Designing an antibody Fv against an Aquirufa LytR/AlgR family response regulator

Target sequence: MTVTIRKEQSCTLVIGDQTICIKDILRIEGEGNYSKFHMQDGSKIISCRTLKYFEPYLLERGFIRPSKSAIVNMNAIQAIDFNIHKSIRLVNQHQVTISRRQIKPLKDLFKAAAQQS

Starting Fv: VH: DVQLQESGPSLVKPSQTLSLTCSVTGDSIDDHPWSWIRKFPGNRLEYMGYVDGGEYLFYNPSLKSRISITRDTSKNQYYLDLNSVTTEDTATYYCANYAGEYWGQGTLVTVSA VL: DIVLTQSPATLSVTPGNSVSLSCRASQSVSYLLHWYQQKSHESPRLLIKAAAIRHSGIPSRFSGSGSGTDFTLSINSVETEDFGMYFCQQRNSDPKTFGGGTKLEIK

Computed backbone of the complex, before any changes:
Amino acid sequence: MTVTIRKEQSCTLVIGDQTICIKDILRIEGEGNYSKFHMQDGSKIISCRTLKYFEPYLLERGFIRPSKSAIVNMNAIQAIDFNIHKSIRLVNQHQVTISRRQIKPLKDLFKAAAQQS
Amino acid sequence: DVQLQESGPSLVKPSQTLSLTCSVTGDSIDDHPWSWIRKFPGNRLEYMGYVDGGEYLFYNPSLKSRISITRDTSKNQYYLDLNSVTTEDTATYYCANYAGEYWGQGTLVTVSA
Amino acid sequence: DIVLTQSPATLSVTPGNSVSLSCRASQSVSYLLHWYQQKSHESPRLLIKAAAIRHSGIPSRFSGSGSGTDFTLSINSVETEDFGMYFCQQRNSDPKTFGGGTKLEIK
Repeated sequence: MTVTIRKEQSCTLVIGDQTICIKDILRIEGEGNYSKFHMQDGSKIISCRTLKYFEPYLLERGFIRPSKSAIVNMNAIQAIDFNIHKSIRLVNQHQVTISRRQIKPLKDLFKAAAQQS
Repeated sequence: DVQLQESGPSLVKPSQTLSLTCSVTGDSIDDHPWSWIRKFPGNRLEYMGYVDGGEYLFYNPSLKSRISITRDTSKNQYYLDLNSVTTEDTATYYCANYAGEYWGQGTLVTVSA
Repeated sequence: DIVLTQSPATLSVTPGNSVSLSCRASQSVSYLLHWYQQKSHESPRLLIKAAAIRHSGIPSRFSGSGSGTDFTLSINSVETEDFGMYFCQQRNSDPKTFGGGTKLEIK
């Protein structure tokens, strides 16, 4: 899978008393009622809000929701396999599973995003 | 089951402040951003702005400094104040969640002397 | 502000036939375009998000396509409950903006 269109990500989020730039997020992991932000520098930030809170804002700013447990920065994606492994590999080599329900919506989204270029 | 309901006056005089309340049930207003949209006669829709739980606000520049969107999490309500109204502010006003998935039924506000 | 131009302004169709509604943006909005339906005296109803993703509960006869500046809402085999106004909305840039609408009416 190739994605040549990148969304400008200069916006910030406030998590507790921290301000972070969304371009620095690799992925967000849902853990029960919490969200864990995996940052580009290797640090982790915990929020007491679920992925549901962040999703509508981030989906407009270059992120995707490949499963109920993950939000992923499109700019951090190294490779996507919709067919065999059904997974996303990030620039730090971490792999994120794509749920069966999300395969077609994500294919459609990436087709639309590629046409932007 | 998320529901939104607009409330407020249906008639406002020119130069006064239009004040509306959106009451939300089935979800917490502290959980994500909430919006105001209005529909003018002639089917023109205008996105007025949004408020979120992180103190971010957006106001449409077309409304300049006349608009204020606030919230009260203890009542699960958010509010629209539009100052110095004219007859051109006559519209049906909607509250909606940021993603546009849930809308109130709308309230017609007429600005007339 | 990004201007969305919808065409045609009115579309007359016999139930059972298929139609396509056009939305053209004054500059690229990427894939960040939503489609809404609004019937008389009702609130807008979200149909399609992100150009092509059908919202939960929306019948499969509705589909969206396009990216950048040109977008299409397709309704396969129009039913009588489909008549009303259709609006596109771009969400790429604030302020979010809407098209002027297409009225779908019975022929």

Binder residues are marked HC (heavy chain) or LC (light chain) and numbered sequentially along each chain, not by an antibody scheme. Unmarked residues belong to the target.

The site is largely helical. At the start, the HC meets R49, K52 and P56, the LC meets L109, A112 and A113, and both converge on E60. Structures and outcomes alike are computed, not measured. Each step modifies the incumbent, the best design so far.

Step 1. The swaps are Y to W at HC position 98 and, in the LC, Y to L at 31, L to P at 32 and I to L at 53. Placed in the incumbent, they shift predicted binding very unfavorably. The original residues covered P56, E60, L109 and A113, and HC Y98 hydrogen-bonded to E60 and R61. The variant has no reliable modelled arrangement, so no single swap can be blamed.

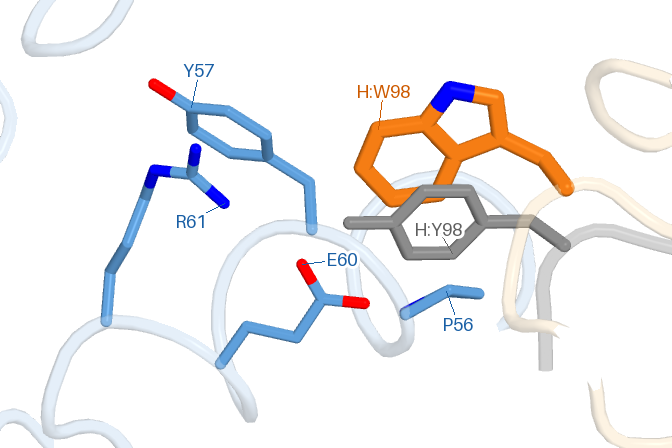
Y to W at HC position 98 beside target P56, Y57, E60 and R61, with the old side chain gray, the new one orange and the target's residues blue. Each close-up shows one of several predicted models, with close polar atoms joined by dashes; the discussion ignores those that don't recur across predictions.

Step 2. Applied to the incumbent, I to V at LC position 53 favors predicted binding and is kept. Isoleucine touched L109, whereas valine lies against P105, D108 and L109, and LC A52 now reaches D108. The shorter side chain probably lets CDR-L2 settle closer to this helix, outweighing lost hydrogen bonds to K7 and Q116.

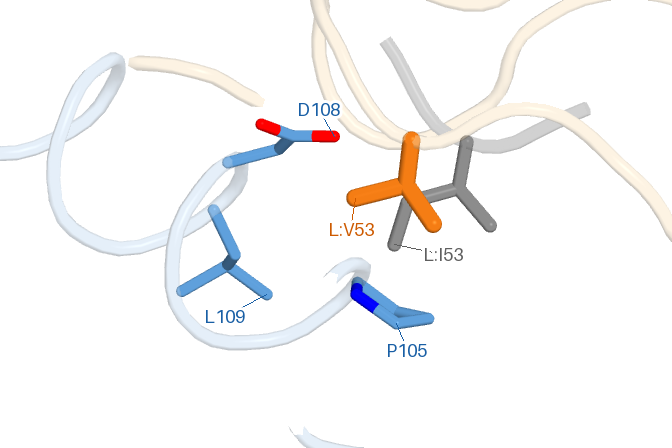
I to V at LC position 53, with target P105, D108 and L109.

Step 3. Swapped into the incumbent, A to K at LC position 52 impairs predicted binding and is dropped. Lysine retains alanine's contact with D108 and adds A112, but forms no salt bridge with the aspartate. A long, charged side chain may be costly in such close quarters.

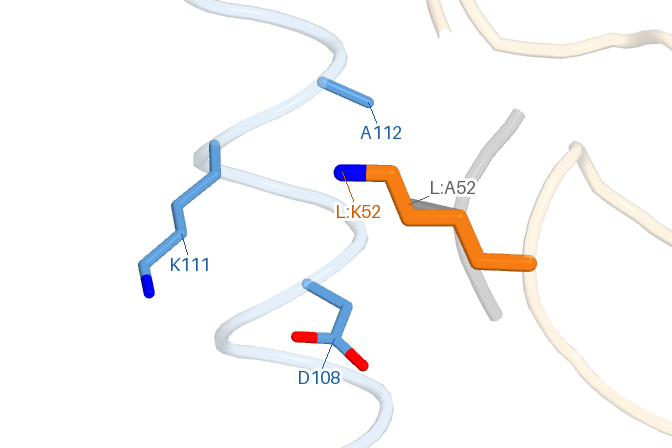
A to K at LC position 52, with target D108, K111 and A112.

Step 4. D to K at HC position 30 shifts predicted binding unfavorably, and the incumbent stays. Aspartate made a salt bridge and a backbone hydrogen bond to R49, while lysine only grazes R49 and Y53. Replacing an attractive charge with a repulsive one is the likely cause.

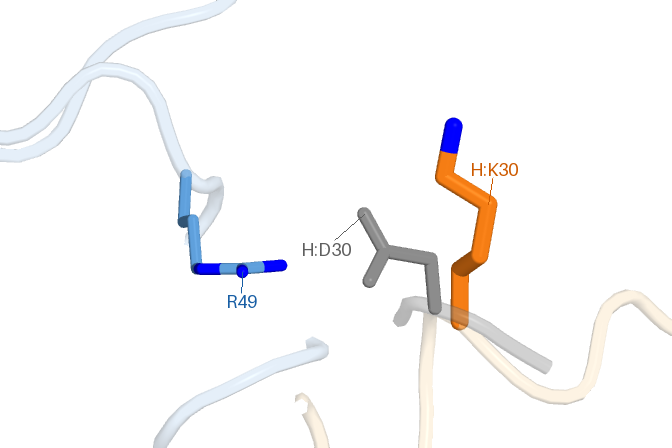
D to K at HC position 30, with target R49.

Step 5. The swaps are D to Y at HC position 52, Y to F at HC 56, A to L at HC 99 and S to H at LC 28. Applied together, they favor predicted binding and are all carried forward. HC D52 only brushed Y53, but tyrosine rests against Y53 and Y57 and hydrogen-bonds to the target backbone there. HC L99 gains P56, and LC H28 engages Q116 and its backbone. HC position 56 has no lasting contact either way. Fuller coverage of the nonpolar surface plausibly helps, though the credit belongs to the group.

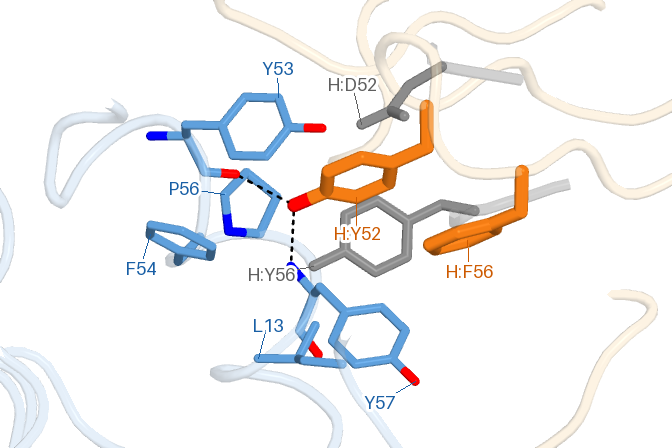
D to Y at HC position 52 and Y to F at HC 56, with target L13, Y53, F54, P56 and Y57.

Step 6. Swapped in, L to R at HC position 99 impairs predicted binding and is discarded. Arginine still touches P56, but the Fv shifts, gaining salt bridges to R49 and R61 while losing the one from HC D27 to K52. The proline ring probably suits a compact, nonpolar neighbor better.

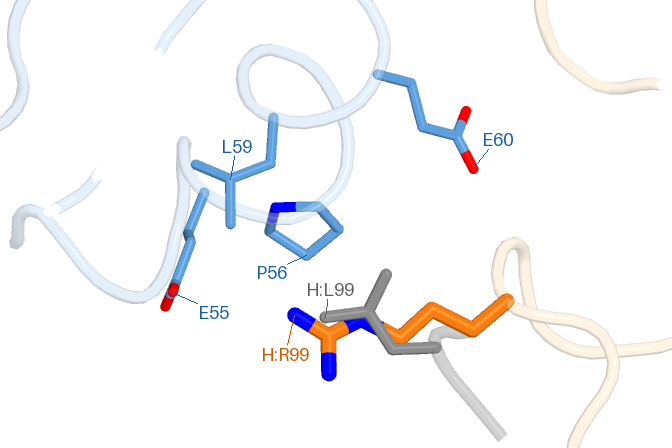
L to R at HC position 99, with target E55, P56, L59 and E60.

Step 7. Placed in the incumbent, P to I at HC position 33 shifts predicted binding unfavorably and is not kept. The side chain trades P56 for Y57, and HC D27, D31 and H32 lose hold of K52. Proline's rigidity may keep CDR-H1 in position.

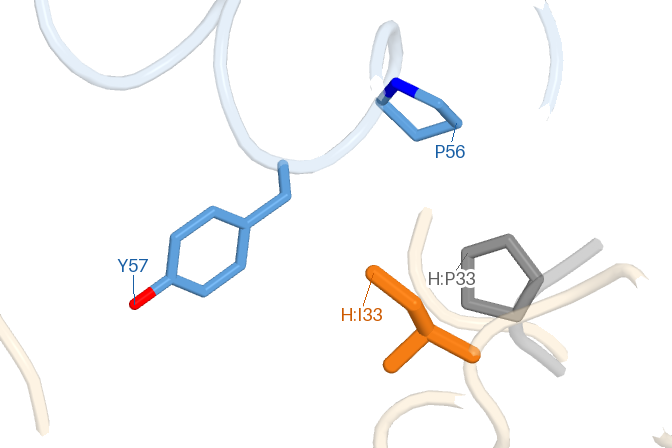
P to I at HC position 33, with target P56 and Y57.

Step 8. Applied to the incumbent, E to W at HC position 55 disfavors predicted binding and is dropped. Glutamate only skimmed R49 and Y53, whereas tryptophan lies against L13, V14 and Y53. The added contact does not explain the decline, though losing an acid near R49 might.

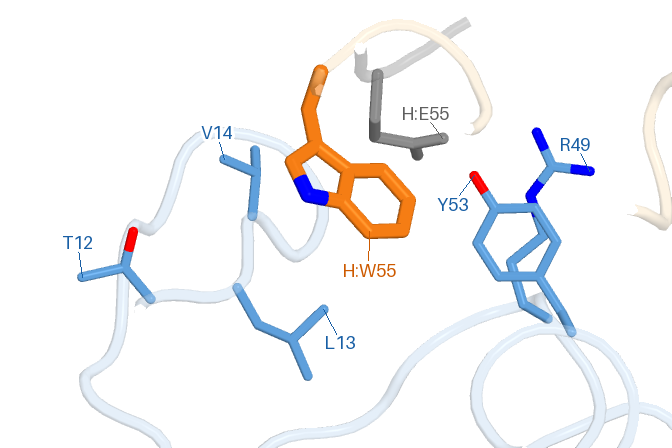
E to W at HC position 55, with target T12, L13, V14, R49 and Y53.

Step 9. The swaps are Y to F at HC position 52, E to Q at HC 55, S to G at LC 30 and Y to I at LC 31. Together they greatly impair predicted binding, so the incumbent stands. HC F52 keeps the ring contacts but lacks the hydroxyl that bonded to the target backbone. HC Q55 turns to V14, LC G30 gives up a hydrogen bond to Q116, and LC I31 no longer reaches A113. The Fv also shifts and loses contacts with K52. Any of these changes could contribute.

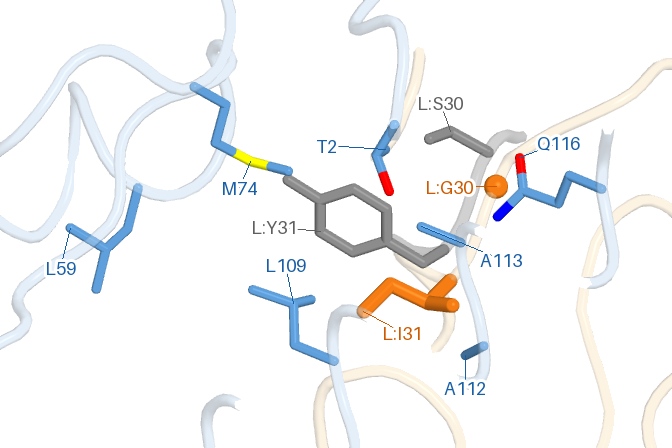
Y to I at LC position 31 and S to G at LC 30, with target T2, L59, M74, L109, A112, A113 and Q116.

Step 10. Placed in the incumbent, D to W at HC position 31 shifts predicted binding very unfavorably and is discarded. Aspartate sat against K52, but tryptophan makes only glancing contact with R49, K52 and Y53, and HC D30 loses its backbone hydrogen bond to R49. A bulky, neutral ring seems ill suited to this basic patch.

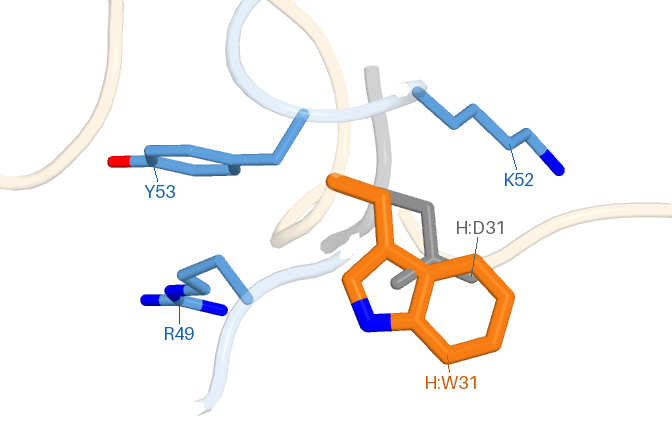
D to W at HC position 31, with target R49, K52 and Y53.

Step 11. Applied to the incumbent, Y to F at HC position 98 is roughly binding-neutral in the prediction, and tyrosine stays. The ring still covers P56 and E60, so the lost hydrogen bond to E60 appears dispensable.

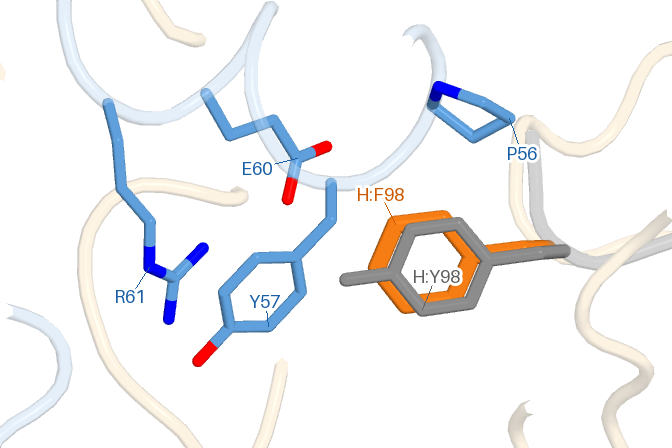
Y to F at HC position 98, with target P56, Y57, E60 and R61.

Step 12. The swaps are D to S at HC position 30, Y to L at HC 52, E to D at HC 55 and Y to F at LC 31. They severely impair predicted binding, and none is kept. The set removes the acid paired with R49 and alters the tyrosines covering Y53, Y57 and the L109 patch. No dependable complex emerges, leaving the individual effects unknown.

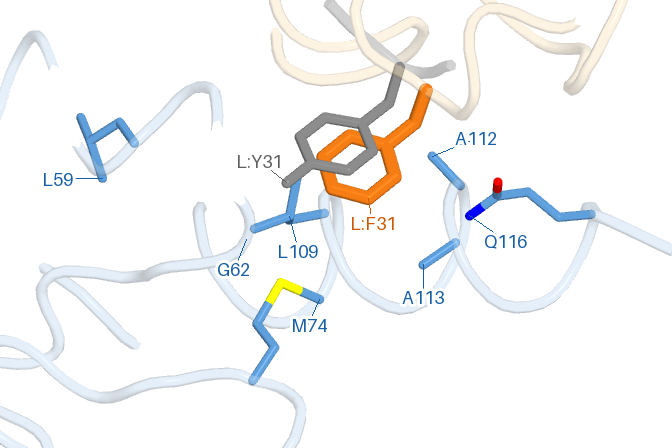
Y to F at LC position 31, with target L59, G62, M74, L109, A112, A113 and Q116.

Step 13. Placed in the incumbent, H to S at HC position 32 shifts predicted binding favorably and is carried forward. Histidine pressed against K52, which serine scarcely reaches, and HC D31 also loses its contact there. The contacts do not explain the gain, although a smaller residue might ease crowding.

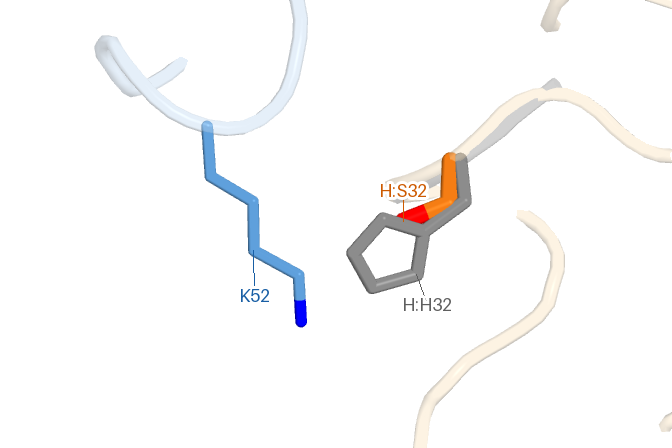
H to S at HC position 32, with target K52.

Step 14. The swaps are D to Y at HC position 27, D to L at HC 30, P to T at HC 33 and S to T at LC 30. Applied together, they strongly disfavor predicted binding and are dropped. The salt bridges to K52 and R49 vanish, although HC Y27 still touches K52, and HC T33 lets go of P56. LC T30 picks up Q116. The CDR-H1 losses echo steps 4 and 7 and probably dominate.

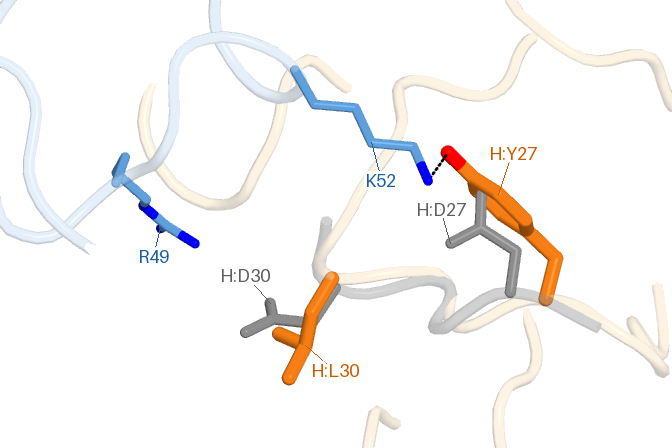
D to L at HC position 30 and D to Y at HC 27, with target R49 and K52.

Step 15. The swaps are Y to I at HC position 52, F to R at HC 56, Y to M at LC 31 and L to K at LC 32. Swapped in, they sharply impair predicted binding, and the incumbent remains. The set removes the rings covering Y53, P56 and Y57 and the patch of M74, L109, A112 and A113, while adding positive charge. With no trustworthy arrangement to inspect, the cause is unresolved.

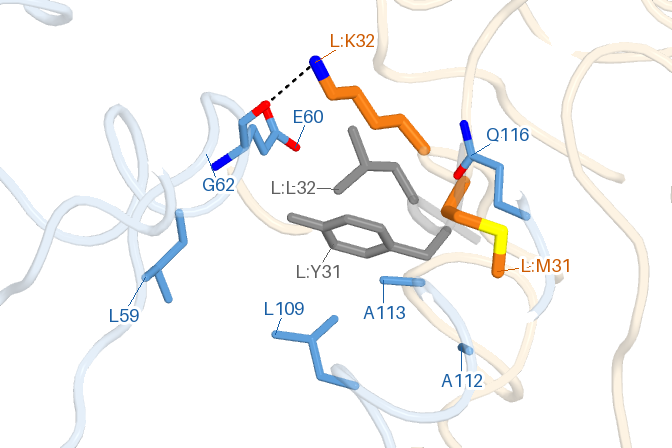
Y to M at LC position 31 and L to K at LC 32, with target L59, E60, G62, L109, A112, A113 and Q116.

Step 16. Placed in the incumbent, A to P at LC position 52 shifts predicted binding very unfavorably and is discarded. Proline keeps D108 and adds A112, but LC Y31 loses A112 and A113, and LC V53 loses D108. As with lysine, outgrowing alanine seems costly, and proline may also distort the loop.

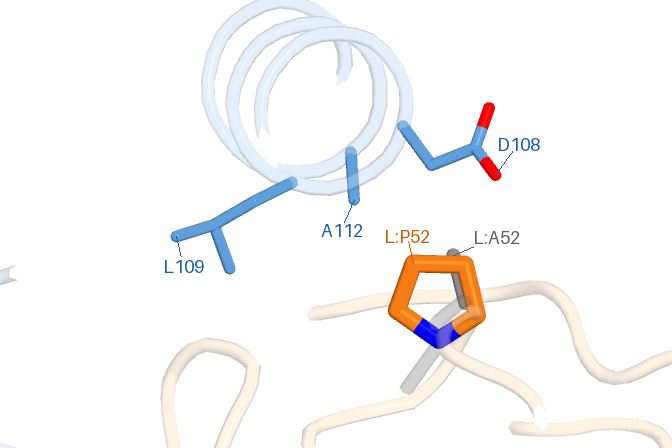
A to P at LC position 52, with target D108, L109 and A112.

Step 17. The swaps are Y to D at HC position 52, Y to F at HC 98, L to G at HC 99 and V to I at LC 53. Applied together, they strongly disfavor predicted binding, and none is kept. HC D52 hydrogen-bonds to Y53 but cannot replace the ring contacts, HC G99 leaves P56, and LC I53 loses D108. HC F98 was neutral alone, so the other swaps, which largely undo steps 2 and 5, are the likelier causes.

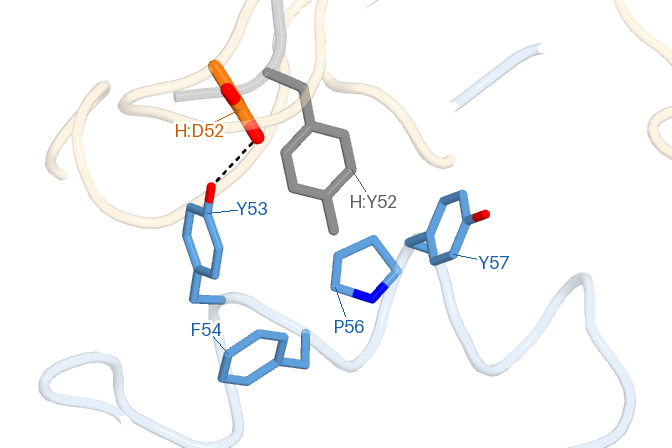
Y to D at HC position 52, with target Y53, F54, P56 and Y57.

The best design comes from step 13 and is predicted to bind far better than the start, with a confidently modelled interface. It carries HC S32, Y52, F56 and L99, and LC H28 and V53.

Final Fv: VH: DVQLQESGPSLVKPSQTLSLTCSVTGDSIDDSPWSWIRKFPGNRLEYMGYVYGGEFLFYNPSLKSRISITRDTSKNQYYLDLNSVTTEDTATYYCANYLGEYWGQGTLVTVSA VL: DIVLTQSPATLSVTPGNSVSLSCRASQHVSYLLHWYQQKSHESPRLLIKAAAVRHSGIPSRFSGSGSGTDFTLSINSVETEDFGMYFCQQRNSDPKTFGGGTKLEIK

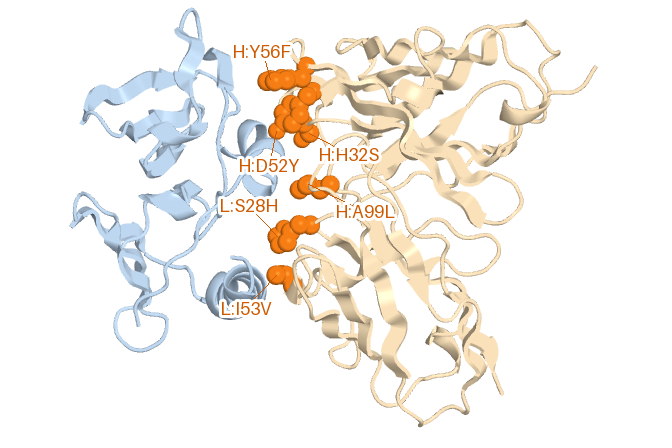
The final complex, with the target pale blue, the binder pale orange and side chains that differ from the start as orange spheres.

The predictions favor acids facing the basic patch, with HC D27 and D30 pairing with K52 and R49, and HC D31 and E55 retained nearby. Around Y53, P56 and Y57, they favor HC Y52, P33 and L99, although the tyrosine was only ever changed alongside other residues. At E60, tyrosine or phenylalanine serves at HC position 98, while LC R91 and K96 supply salt bridges whose importance is untested.

Along the helix from P105 to A113, the predictions favor small residues, LC A52 and V53, beside LC Y31, which likewise was never swapped alone. They also prefer serine to histidine at HC position 32. They disfavor positive charge at HC 30, HC 99 or LC 52, tryptophan at HC 31 or 55, proline at LC 52, and giving up the proline at HC 33.